The target was small ribosomal subunit protein eS24 from Nitrososphaerota.

Target sequence: MNIEVKRDWMNKLLNRRELDLIISYESSTPRRDDVRKLIAEKYGVEVERVIVEKLESMFGTLKAKAHVHIYDTVEDAKRIERRHILRRHGLLEEVGKAG

Starting nanobody, numbered sequentially along the chain: QVQLVESGGGLVQAGGSLRLSCAASGLTDSIKDMAWFRRAPGKEREFVAAISWSVSITYYADSVKGRFTISRDHAKNTVSLQMNSLRPEDTAVYYCAASRERPKGFAPEPEELDYWGQGTRVTVSA

This is the structural model for those sequences.
Amino acid sequence: MNIEVKRDWMNKLLNRRELDLIISYESSTPRRDDVRKLIAEKYGVEVERVIVEKLESMFGTLKAKAHVHIYDTVEDAKRIERRHILRRHGLLEEVGKAG
Amino acid sequence: QVQLVESGGGLVQAGGSLRLSCAASGLTDSIKDMAWFRRAPGKEREFVAAISWSVSITYYADSVKGRFTISRDHAKNTVSLQMNSLRPEDTAVYYCAASRERPKGFAPEPEELDYWGQGTRVTVSA
């Protein structure tokens, strides 16, 4: 799997880094967690700070496009990201939390 | 403590292809990112492409996207730049560079690059 970063910019309104990626693969479609881990390693950050907001295969190719958010803290991600995105990343707080 | 040597430059007609190589030697385990820069006659150095050394993550300048491909060969400690669909404006001296620390972004600033090669000339004729 090879990842090309097409765009990388700081979103000052949401205080997060935005990445647009093209991912080339040989056999199977890349998994969200695999993309998260590679990006986290590149930036030297905890994987929980990396959110793969979109990961879509490109029809008729061995490529996928992705959009990724990187936050300063996981708490920032939990406050800003939509709930279904957080759920896909195992970051959604369950109803049993205190208070 | 890292030495970088470029090769593969030359004269090519517009629309043609050329492959540059950069051989790294010395304490190469210290490298975080490698990049290609170029300097056209009468211009300042400009970023061309970068690759993370430990993982296969690449980034390209807008002017070369879709035409150039950066890749690495860990077994040979080399980074290559495959240049396709060359244009006269690609004429420049191409430099290989490497950093010891993670750059702030995927397109490193020249000040973030600790090691530089001597350069290899690419001339694209109309």

All structures and binding outcomes here were predicted by computation, and none was checked by experiment.

Round 1 made S54R and I57L in the binder's CDR2, and the call was that predicted binding went down. S54 had only grazed target E41, while I57 had rested against target I3, L38 and K42. The variant could not be placed reliably on the target, leaving its contacts unknown, and the starting design remained the running best.

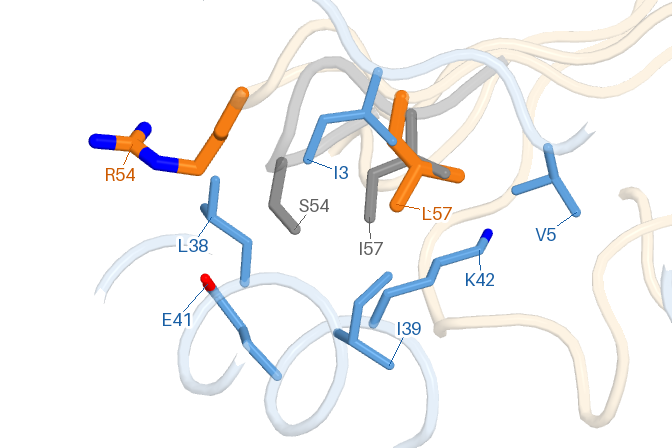
I57L and S54R, with old side chains in gray, new ones in orange and target I3, L38, E41 and K42 in blue. Only one of the repeated predictions is pictured each time, with dashes for its possible hydrogen bonds; the discussion ignores those that don't recur across predictions.

With S54G and V55I applied in round 2, predicted binding was roughly maintained. Glycine gave up a marginal contact with target E41, and I55 lay against target L38 and E41 as valine had. Position 55 apparently had room for another carbon, but neither substitution was kept.

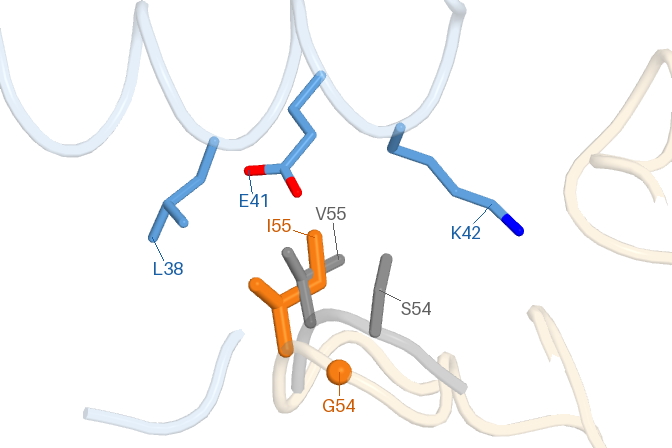
V55I and S54G beside target L38, E41 and K42.

Round 3 paired S52E with I57L, which, per the model, probably lowered affinity sharply. Binder S52 had hydrogen-bonded to target K42, a residue that I57 also touched. Glutamate could in principle pair with that lysine, but no dependable pose emerged, perhaps because the longer side chain did not fit.

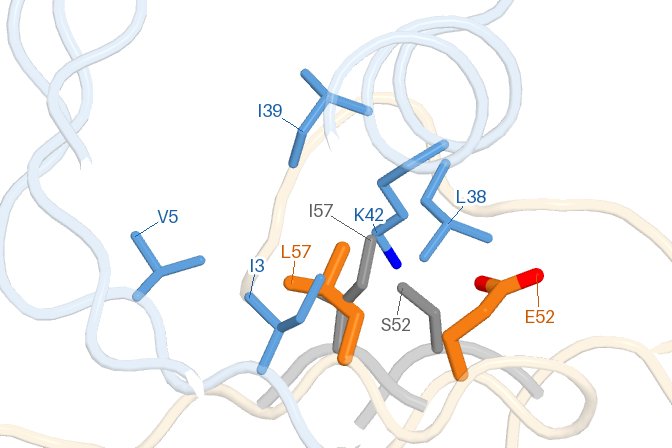
I57L and S52E with target I3, L38 and K42.

The S56I and I57Y variant of round 4 was predicted to bind far less avidly than the running best, and its placement was uncertain. Binder S56 had hydrogen-bonded to target N2 and paired its backbone with target I3. Adding bulk there and at position 57 may have crowded the target's strand.

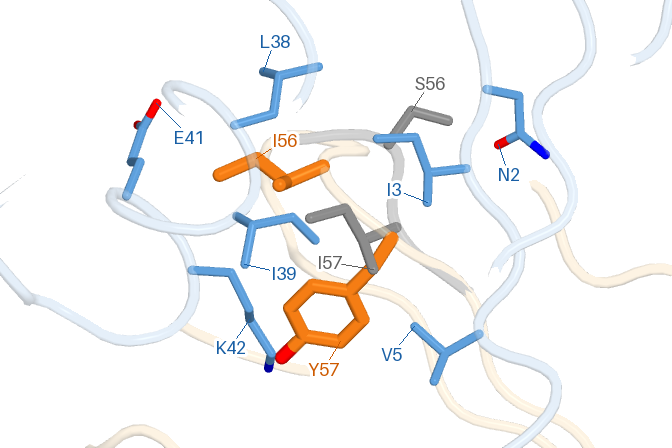
I57Y and S56I laid onto the earlier design's pose, near target N2, I3, L38 and K42.

Owing to S52E and S56H in round 5, the modelled complex weakened. The two serines had supplied hydrogen bonds to target K42 and N2, respectively. Both replacements were larger, but without a trustworthy pose the loss could not be traced to either.

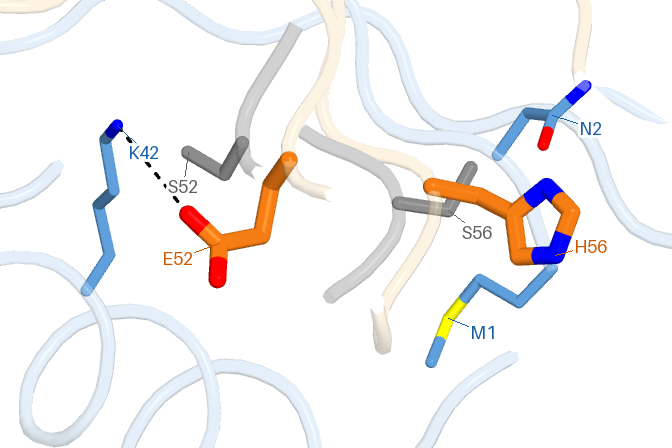
S56H and S52E alongside target M1, N2 and K42.

For S52R and T58E in round 6, the computed call was that binding fell steeply. Binder T58 had formed backbone hydrogen bonds with target I3 and V5, as neighboring strands do in a sheet. No clear binding mode remained. Arginine may have repelled target K42, and glutamate generally favors a strand less than threonine does.

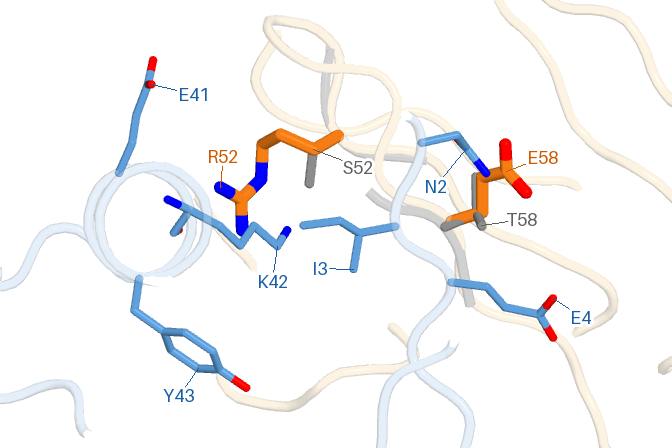
T58E and S52R overlaid on the earlier design's pose, with target I3, E4 and K42.

With I57L and K104R applied in round 7, binding was predicted to be greatly reduced, and the pose was unresolved. K104, in the binder's CDR3, had only brushed target R17 and Y43. I57L had now lost with three different partners, suggesting that isoleucine's shape suited the surface around target I3 and L38, although it was never changed alone.

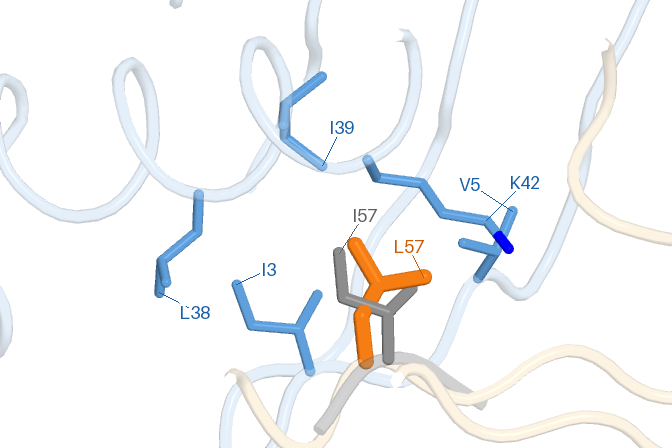
I57L among target I3, V5, L38, I39 and K42.

Round 8 introduced S56T and F106D, which, according to the model, probably cut affinity severely. Binder F106 had lain against target V5, D8, L19, K42 and Y43. The variant had no convincing pose, plausibly because aspartate removed nonpolar contact and brought a negative charge near target D8. The threonine beside target N2 may also have contributed.

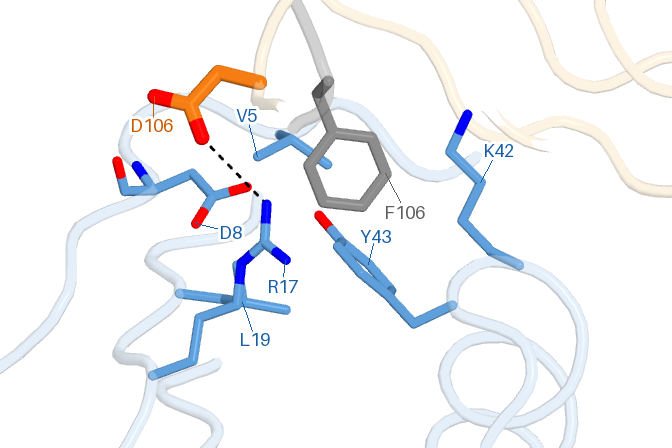
F106D with target V5, D8, L19, K42 and Y43.

The S56Y and F106Y variant of round 9 was expected to bind less avidly than the running best. It put a large ring where serine had met target N2 and added a hydroxyl to the ring facing target V5 and L19. Either could have been hard to accommodate, but the new contacts could not be established.

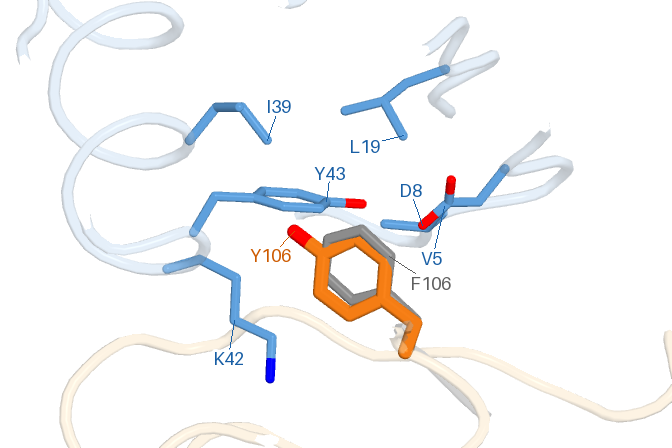
F106Y near target V5, D8, L19 and Y43.

Owing to P103Y and K104S in round 10, the predicted complex weakened greatly and lost its defined pose. Binder P103 had merely skimmed target K42, and K104 was similarly peripheral, so the contacts did not explain the drop. Removing proline may have loosened CDR3.

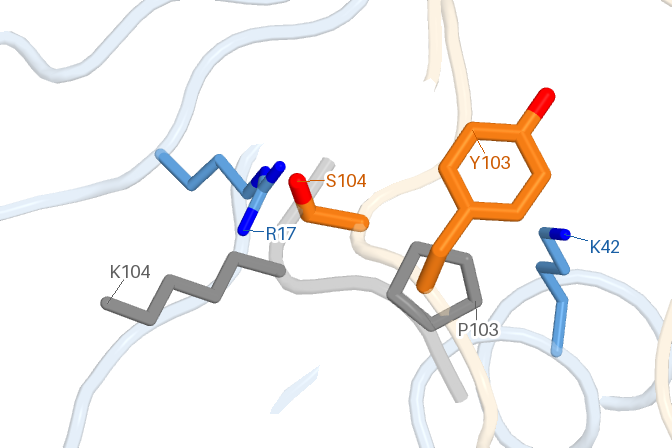
K104S and P103Y beside target R17 and K42.

The call for D33T and T58S in round 11 was that predicted binding dropped a long way. D33, in the binder's CDR1, had formed a salt bridge with target K42, which neutral threonine could not reproduce. Serine could in principle have kept T58's backbone pairing with target I3 and V5, but the pose was too uncertain to tell.

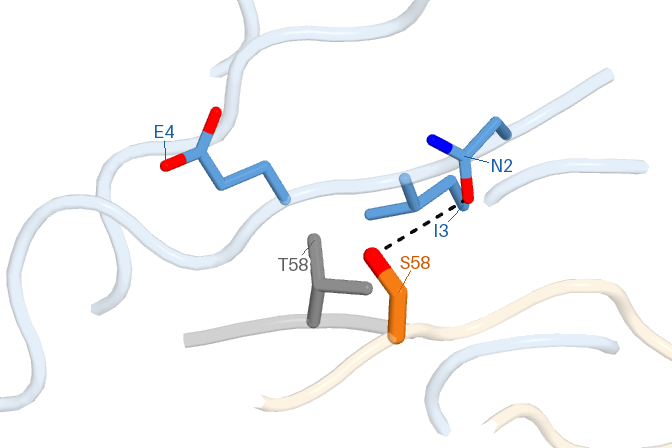
T58S alongside target N2, I3 and E4.

With S56G and K104D applied in round 12, modelled binding was heavily reduced, with no reliable placement. Glycine removed the side chain next to target N2, while aspartate reversed a charge at the fringe of the interface. The faint earlier contacts of K104 with target R17 and Y43 offered little explanation.

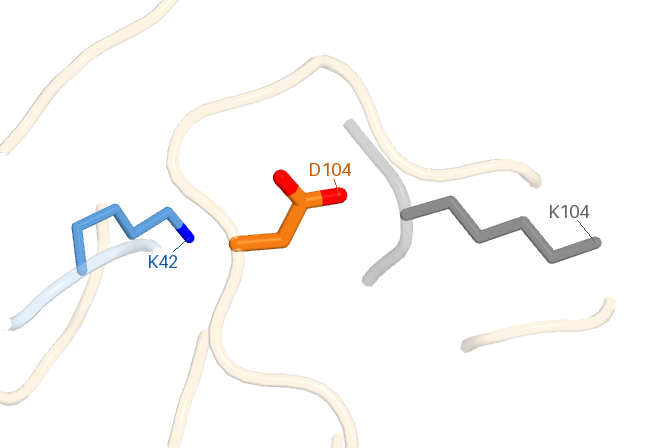
K104D laid onto the earlier design's pose, with target K42.

Round 13 combined T58V with F106Y, and per the model the pair probably lowered affinity. Valine lacked the hydroxyl through which T58 had bonded to the backbone of target I3, and tyrosine again added polarity near target V5 and L19. No firm pose supported either explanation, and the starting design was still the running best.

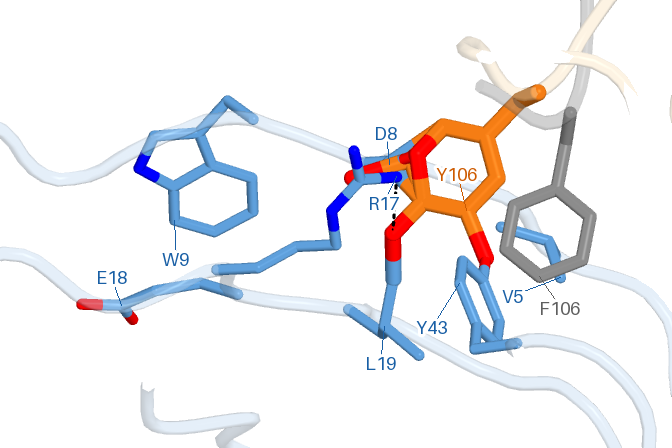
F106Y among target V5, D8, R17, L19 and Y43.

The D29S and F106I variant of round 14 was predicted to bind far more avidly than the running best, and took its place. Binder position 29 made no lasting target contact before or after. I106 retained target V5 and D8 but let go of L19, K42 and Y43, while binder R102 gained contact with Y43. The smaller hydrophobic side chain may have let CDR3 settle better, though an indirect effect of D29S could not be excluded.

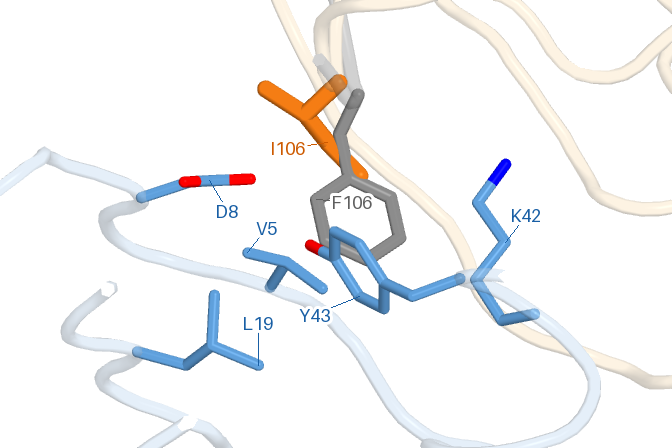
F106I with target V5, D8, L19, K42 and Y43.

Owing to S56T and K104Y in round 15, the computed complex became much weaker than the new running best. In that design, binder K104 had made a backbone hydrogen bond with target R17, and S56 had still engaged target N2 and I3. The variant could not be positioned with confidence, so added bulk at either site was only a possible cause.

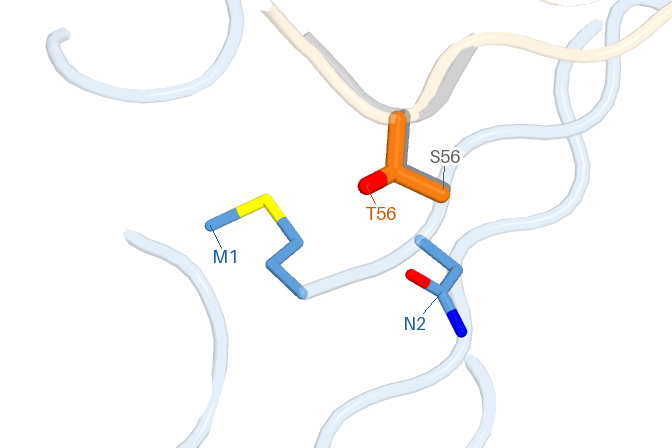
S56T next to target M1 and N2.

For T58S and R102N in round 16, the call was that predicted binding declined, and both were dropped. S58 kept the strand pairing but lost the additional hydrogen bond to the backbone of target I3. Binder R102 had bonded to the backbones of target E41 and K42 and leaned on Y43 and G44, whereas the shorter asparagine kept only the K42 bond. Binder S52 traded its hydrogen bond to target K42 for simple contact, and binder S54 lost one to target E41. This thinner polar network probably accounted for the decline.

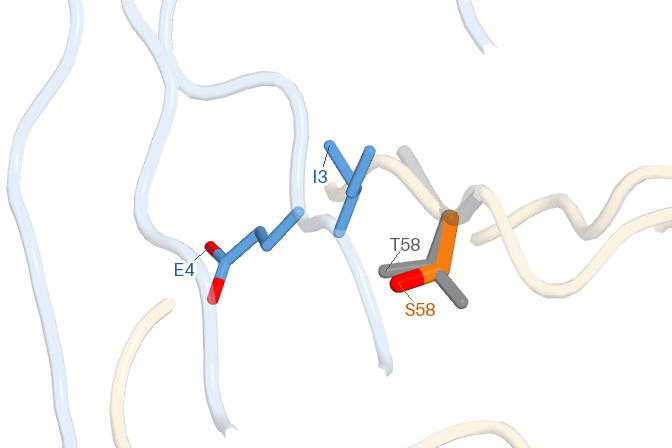
T58S beside target I3 and E4.

With S54R and S56G applied in round 17, predicted binding was enhanced, and the variant became the running best. R54 replaced serine's hydrogen bond to target E41 with a salt bridge, binder R102 also formed one with E41, and binder V55 gained contact with target K42. G56 gave up the bonds to target N2 and I3 and only grazed I3, a cost the new charge pairing seemingly outweighed. Both substitutions had appeared in losing variants, suggesting that their partners or the background sequence had mattered.

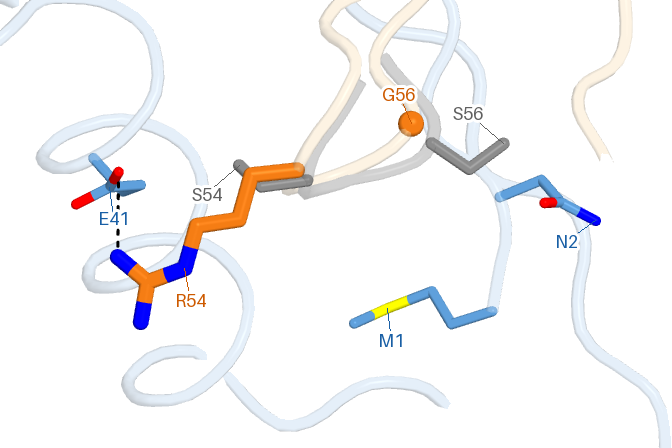
S56G and S54R with target M1, N2 and E41.

Round 18 made D33E and S52A, which, per the model, probably boosted affinity, and both were carried forward. E33 preserved the salt bridge with target K42, while A52 lost serine's hydrogen bond and hardly met that lysine. The contacts alone did not explain the gain, though the longer acid may have reached K42 more comfortably beside a smaller neighbor.

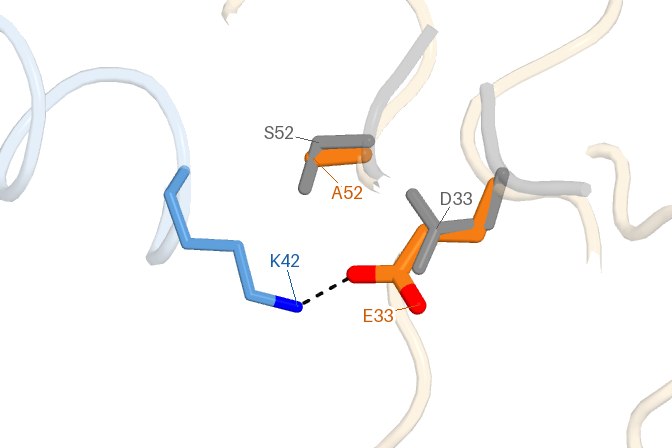
D33E and S52A near target K42.

The best design overall came from round 18. It carried D29S, D33E, S52A, S54R, S56G and F106I, had a confidently modelled interface, and was predicted to bind far better than the start.

Final sequence: QVQLVESGGGLVQAGGSLRLSCAASGLTSSIKEMAWFRRAPGKEREFVAAIAWRVGITYYADSVKGRFTISRDHAKNTVSLQMNSLRPEDTAVYYCAASRERPKGIAPEPEELDYWGQGTRVTVSA

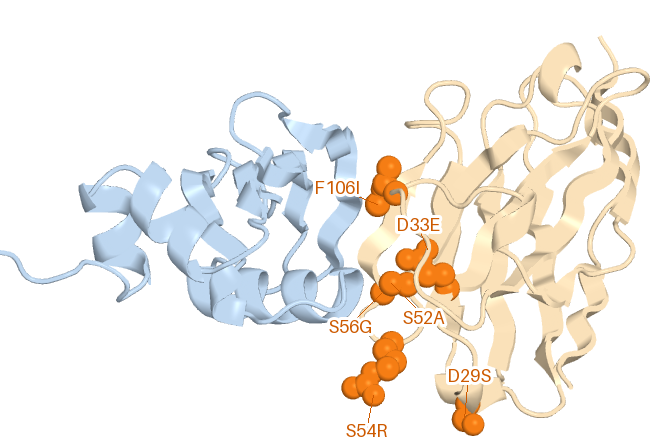
The whole final complex, with the target in pale blue, the binder in pale orange and side chains that differ from the start as orange spheres.

The predictions favored a binder that paired with the target's N-terminal strand and complemented the adjacent helix. Along the strand, binder T58 bonded backbone to backbone with target I3 and V5, supported by binder Y59, Y60 and K65 on target V5, E4 and K6, respectively. Branched aliphatic side chains suited the nearby surface, with binder V55 against the helix, I57 between target I3 and helix residues L38, I39 and K42, and I106 on target V5 and D8. On the helix, the favored pattern was an acid at binder position 33 for target K42 and arginines at binder positions 54 and 102 for target E41. Small residues were preferred at binder positions 52 and 56, and binder K104 kept its backbone hydrogen bond with target R17.

The predictions disfavored binders with long charged side chains at 52, branched or bulky ones at 56, leucine or tyrosine at 57, or aspartate or tyrosine at 106. Variants that removed the acid at 33 or replaced T58, R102, P103 or K104 also fell behind. Because every round changed two residues, these preferences were inferred from pairs, and none was established for a substitution on its own.